Designing a minibinder against a Streptomyces phosphopantetheine-binding protein

An isoleucine on the face of a helix, flanked by other nonpolar side chains and by glutamates, was the most distinctive residue of the site on this target, a phosphopantetheine-binding protein from Streptomyces. The binder was a helical protein of 93 residues. All structures and outcomes described here came from computation, and none was checked by experiment.

Target sequence: MTDETPDRPSIAEFLTAVVRGLGLEGTELDPDVPLGTQVSVESVRMIELAILLEEELGLDLPPDLDLRKCSPQELYGVLTG

Starting binder sequence: SARRRAEELAAELAREAGSEELRRLYRLTAIAVREREGLSEREFAEVYRMLEEARRMRDPRRAAERVRQARSRVFNDEMFWRVKLEYKAEARQ

The predicted pose of the binder on its target:
């Protein structure tokens, strides 16, 4: 059974980190729309986002997850579940 | 070699960086240059020149944009996981 000792980030903290990692400060992301549908996601930004999520929120991106095809809400569920 | 010069310059710029964001970008660039296969000496020399331009930029936002442009010349999706793991390993030191 997974230990829940470290607090999971809030959806708001997660969305802030996503916006920052993708260089989209000032943009309000729709949590229900895939990222690649609502914004351009460049390869150099994807790895920056992955590092930001790990360093600030303790969330590891799984191998083979395509950030462009996930909504922010789906990412949050996958990464915090 | 041009690869070695580009990697060394990126690493030096990471040590000099005045913000955590720039430090991350330069470190990611150094790793990407080190790990990238299949590019010519000319292509790495271009990365070196772009990093030299970034060094001379006083505006950190412009420097970050130029570094991202340089990194886009060497970084691709195929090396994503390898670069991420190397970055993580180096950050723990």
């Amino acid at each position: 059974m997974t230990d829940e000792t470290p607090d999971r980030p809030s959806i708001a903290e997660f969305l802030t980190a996503v916006v920052r990692g993708l260089g989209l400060e000032g943009t309000e992301l729709d949590p229900d729309v895939p990222l690649g549908t609502q914004v351009s996601v460049e390869s150099v930004r994807m790895i920056e986002l992955a590092i930001l999520l790990e360093e600030e929120l303790g969330l590891d991106l799984p191998p083979d997850l395509d950030l462009r095809k996930c909504s922010p809400q789906e990412l949050y569920g996958v990464l915090t579940g | 070699s041009a690869r070695r010069r580009a990697e060394e310059l990126a690493a030096e710029l990471a040590r000099e960086a005045g913000s955590e964001e720039l430090r991350r970008l330069y470190r990611l660039t150094a790793i990407a240059v080190r790990e990238r296969e299949g590019l010519s000496e000319r292509e790495f020399a271009e990365v070196y020149r772009m990093l030299e331009e970034a060094r001379r930029m006083r505006d950190p936002r412009r420097a970050a944009e130029r570094v991202r442009q340089a990194r886009s010349r060497v970084f691709n999706d195929e090396m994503f996981w390898r670069v991420k793991l190397e970055y993580k390993a180096e950050a723990r030191q």

That isoleucine, target I47, began among binder residues L28, F75, F80, V83 and K84. Nearby, binder R24, R68, R71, K84 and K88 formed salt bridges with the target's glutamates. Each mutation was made in the working design, the best binder so far, and compared with it.

Trial 1. F80D, in binder helix 5, was predicted to weaken binding greatly. The phenylalanine had rested against target M46 and I47, whereas aspartate reached only I47. The binder shifted, and although its R24 gained contacts, its W81 left target P63 and its R71 lost a hydrogen bond to the target's V44 backbone. A short, charged side chain was probably a poor cover for this nonpolar patch.

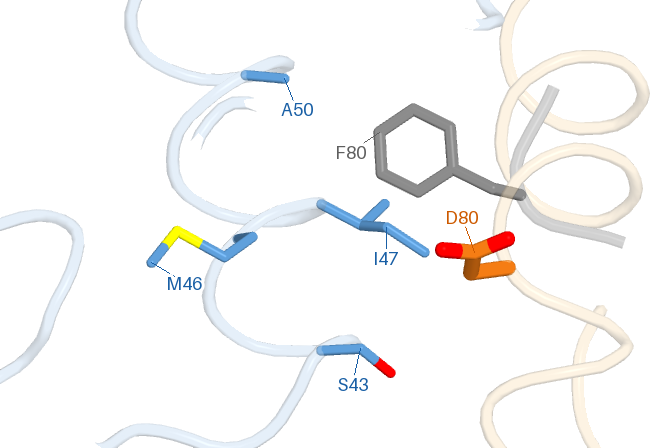
Close-up of F80D near target S43, M46, I47 and A50, with the old side chain in gray, the new one in orange and target residues in blue. Dashes in these pictures mark polar contacts in a single prediction; the text follows the consensus of the predictions, so the two can differ.

Trial 2. With F75I, in the binder loop before helix 5, computed binding went down. The ring had spanned target S43, V44 and I47, but isoleucine only grazed V44 and I47. Both side chains are hydrophobic, so the loss probably reflected reach and shape.

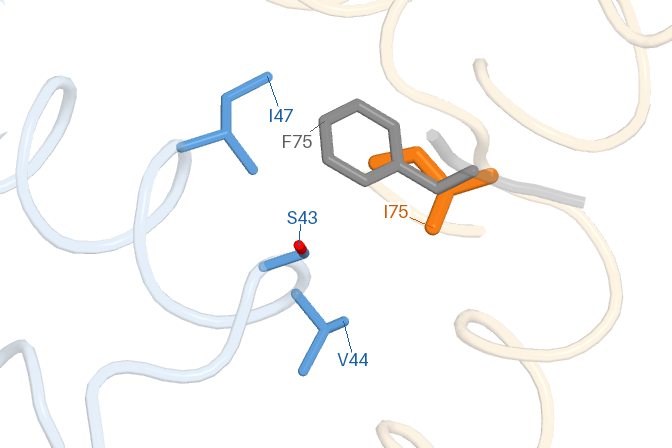
Close-up of F75I beside target S43, V44 and I47.

Trial 3. F75L underperformed in silico by a wide margin. Leucine kept the contact with target I47 but gave up S43 and V44, and the hydrogen bond from binder D77 to target S43 was among the other losses. Neither aliphatic replacement matched phenylalanine, suggesting that this surface needed a broad, flat ring. F75 was retained.

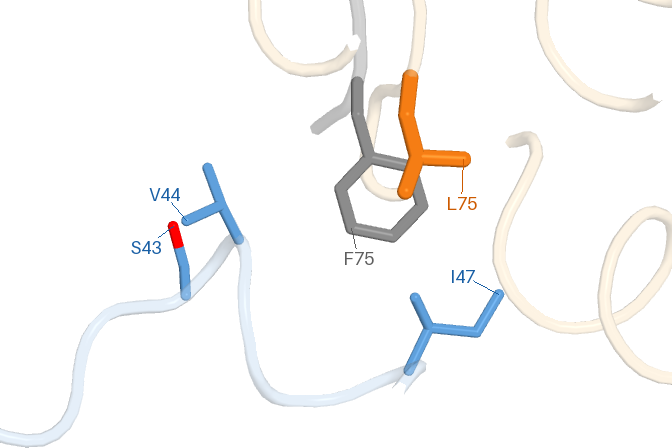
Close-up of F75L with target S43, V44 and I47.

Trial 4. Computed binding fell sharply with R68D, in binder helix 4. The arginine had lain along target R45, despite their like charges, and formed a salt bridge with target E48. Aspartate paired with R45 instead, and binder L25 lost its contact with E48. The long side chain and its link to E48 were apparently worth more than the new ion pair, even with salt bridges gained elsewhere.

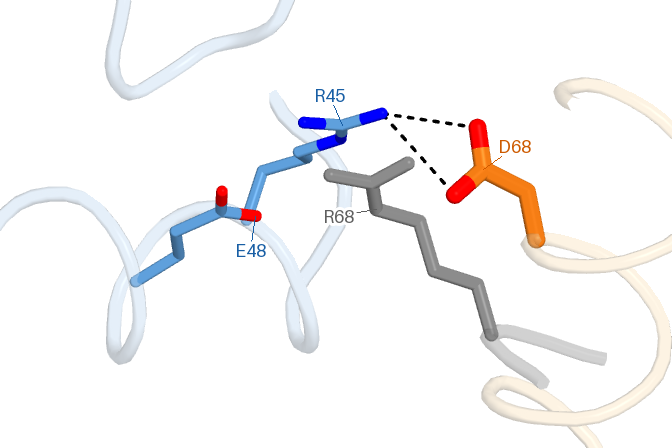
Close-up of binder R68D near target R45 and E48.

Trial 5. A30L, in binder helix 2, left computed binding about the same. Neither alanine nor leucine made steady contact with the target, so the added hydrophobic bulk had no evident partner there. The working design kept alanine.

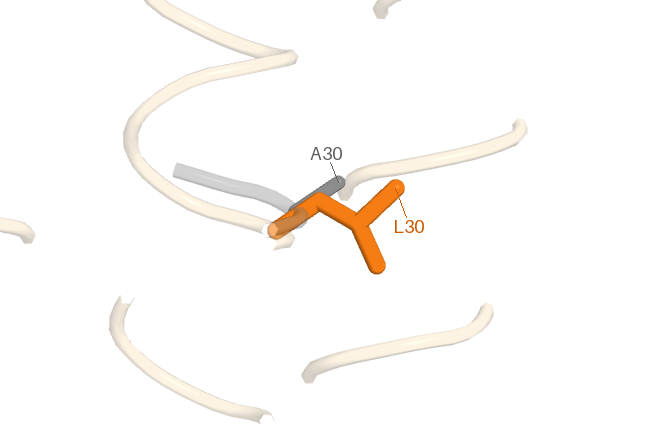
Close-up of A30L, with no target residue near enough to be drawn.

Trial 6. K84Y, in binder helix 5, was predicted to strengthen binding. Lysine had touched target I47 and A50 and formed a salt bridge with E54. Tyrosine settled against target A50, I51 and L61 and hydrogen-bonded to the L61 backbone. A ring with a polar tip seemed to suit this junction of helix and loop, enough to outweigh the loss of the E54 salt bridges from both K84 and binder K88. K84Y entered the working design.

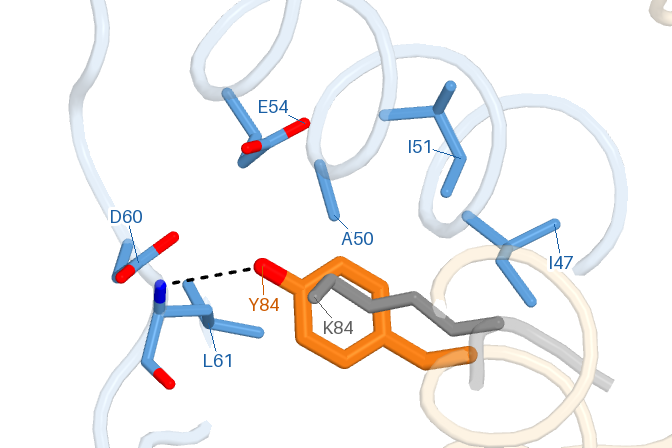
Close-up of K84Y among target I47, A50, I51, E54, D60 and L61.

Trial 7. R49E, in binder helix 3, performed much like the working design in silico. Neither side chain engaged the target consistently, which probably explained why even a charge reversal mattered so little. It was not carried forward.

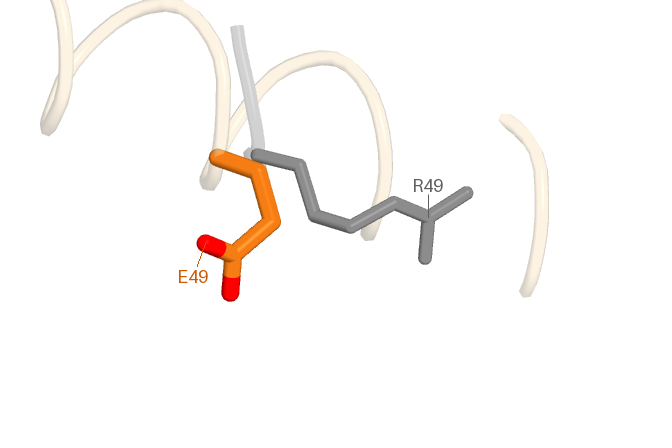
Close-up of R49E, which had no target residue close enough to show.

Trial 8. No appreciable change in binding was predicted for R82Q. Although this position belonged to binder helix 5, which lay at the interface, neither arginine nor glutamine had a lasting target contact. R82 stayed.

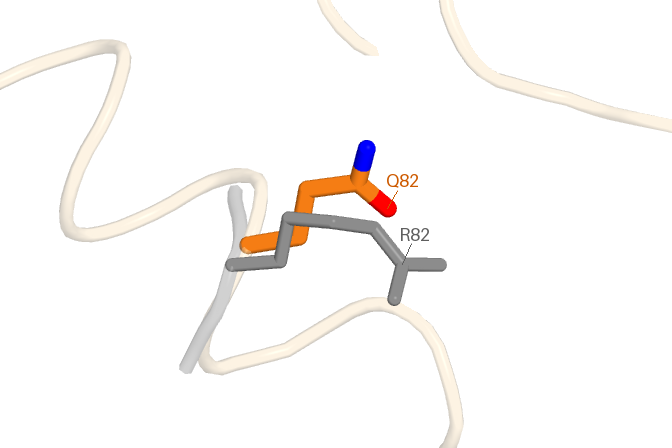
Close-up of R82Q, with no target residue within drawing range.

Trial 9. L28F, in binder helix 2, drove computed binding far down. Leucine had touched target I47, and phenylalanine reached V44 as well. However, binder R71 and Y84 lost their hydrogen bonds to the target backbone, and binder L25 parted from target E48. The larger ring may have crowded the interface and displaced its neighbors.

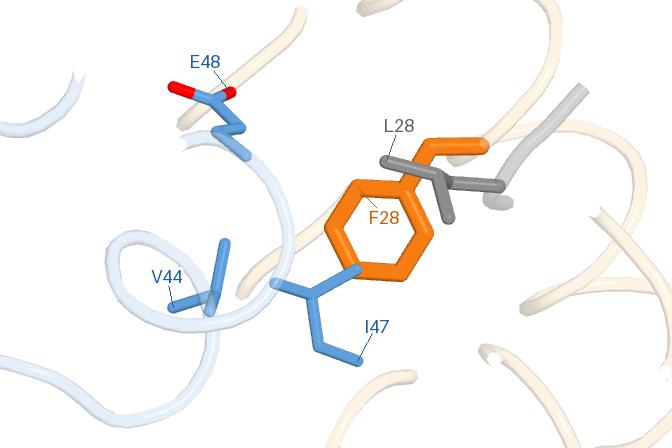
Close-up of L28F near target V44, I47 and E48.

Trial 10. Y84R underperformed the working design in silico. Arginine behaved much like the original lysine, touching target I47 and pairing with E54, and binder K88 regained its own bridge to E54. Gone were tyrosine's contacts with target A50, I51 and L61, including the backbone hydrogen bond. Both basic residues thus pointed to the same inference, that filling the space beside L61 mattered more than pairing with E54.

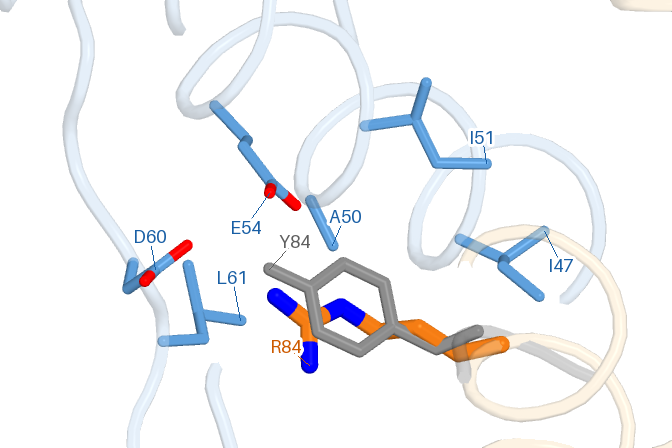
Close-up of Y84R among target I47, A50, I51, E54, D60 and L61.

Trial 11. A large loss of binding was predicted for F80Y. In the working design, F80 contacted target M46, I47 and L61. Tyrosine kept M46 and I47 but lost L61, and binder Y84 no longer hydrogen-bonded to the L61 backbone. Together with F80D, this suggested a snug, nonpolar site that accommodated polar groups poorly, even a single added hydroxyl.

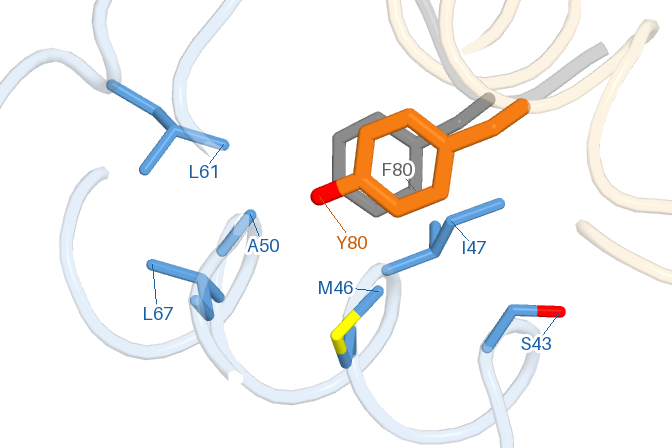
Close-up of F80Y with target S43, M46, I47, A50, L61 and L67.

Trial 12. V83F, in binder helix 5, fell far short of the working design in silico. Valine had sat against target I47, while the bigger phenylalanine only brushed it. The ring may not have fitted, but binder L28 and Y84 both gained contacts, and the contacts alone did not explain so large a drop.

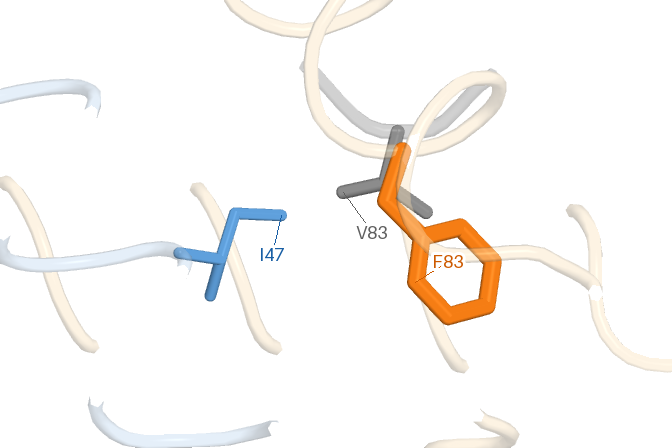
Close-up of V83F beside target I47.

Trial 13. R71L, in binder helix 4, outperformed the working design in silico. Arginine had touched target V44 and E48, with a hydrogen bond to the V44 backbone and a salt bridge to E48. Leucine kept only nonpolar contact with V44. Meanwhile, binder R68 reached V44, and binder Y84 met target I47 as V83 left it. A compact hydrophobic neighbor may have suited V44 better, especially with binder R68 still available to pair with E48. R71L joined K84Y in the working design.

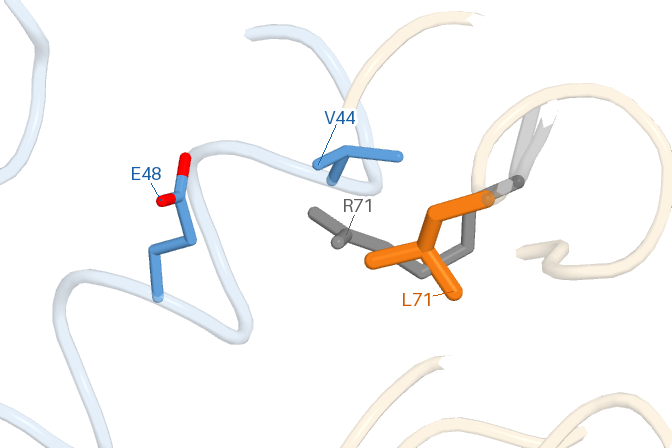
Close-up of R71L near target V44 and E48.

Trial 14. Computed binding declined with L25K, in binder helix 2. Leucine had leaned against target E48. Lysine formed a salt bridge with it but also brought a positive charge close to target R45, and binder R68 lost its packing against E48. Repulsion and disturbed packing probably outweighed the new ion pair.

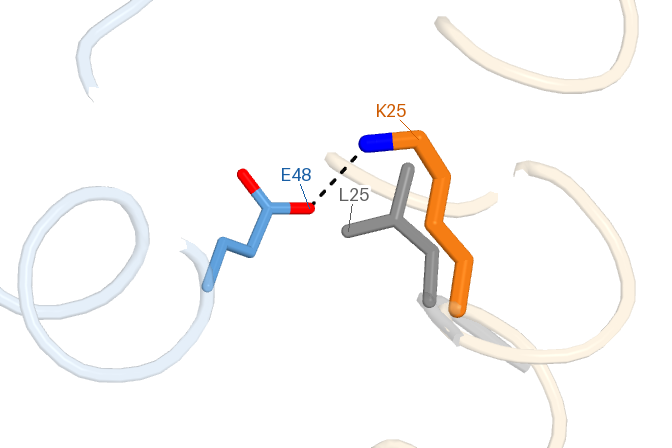
Close-up of L25K beside target E48.

Trial 15. K88M, in binder helix 5, was predicted to weaken binding. Lysine had lain against target E54 and, by this stage, formed a salt bridge with target D60. Methionine touched I51 and E54 but could not pair with D60. Binder Y84 also lost its contacts with target I47 and L61, including the backbone hydrogen bond, so the lysine may have helped to hold it against the target loop.

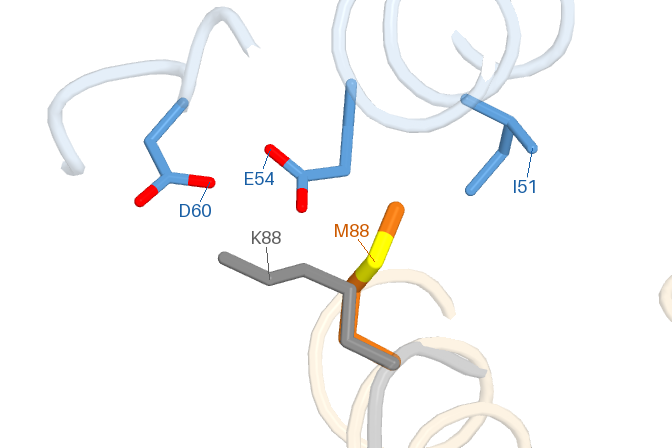
Close-up of K88M near target I51, E54 and D60.

Trial 16. E37R, in a binder loop, left computed binding essentially unchanged. Neither residue had a steady partner on the target, so the reversed charge presumably went unfelt. The mutation was not kept.

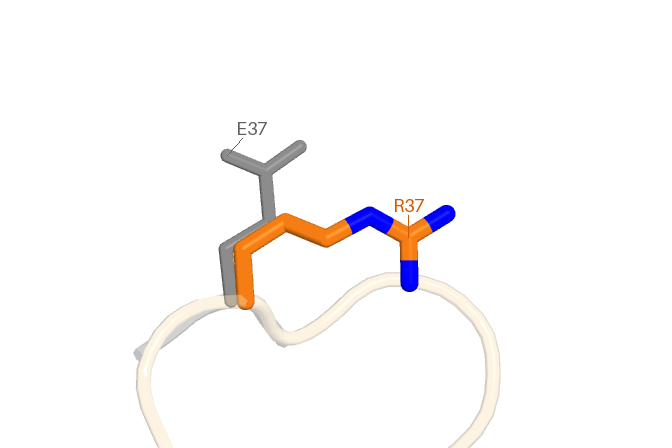
Close-up of E37R, with no target residue close enough to appear.

The best design overall carried K84Y and R71L. It outperformed the starting binder in silico by a wide margin, and its interface was predicted with confidence.

Final binder sequence: SARRRAEELAAELAREAGSEELRRLYRLTAIAVREREGLSEREFAEVYRMLEEARRMRDPRRAAERVRQALSRVFNDEMFWRVYLEYKAEARQ

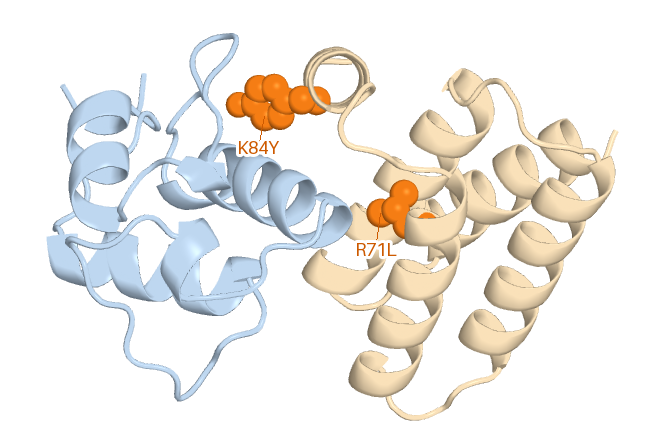
The whole final complex, with the target in pale blue, the binder in pale orange and the side chains that differ from the start as orange spheres.

For this target, the predictions favored closely fitted nonpolar cover over V44, M46, I47, A50, I51 and L61. On the binder, that meant phenylalanine at 75 and 80, leucine at 28 and 71, a small valine at 83, and tyrosine at 84, where it could also hydrogen-bond to the target's L61 backbone. Around this core, they favored binder R68 paired with target E48, binder K88 paired with target D60, and an uncharged leucine at binder position 25.

The predictions disfavored aliphatic replacements at binder position 75, polar groups at 80, bulky rings at 28 and 83, and removal of the positive charge at 68 or 88. New salt bridges from positions 25, 68 and 84 did not repay the interactions they displaced, and mutations away from the interface made little computed difference.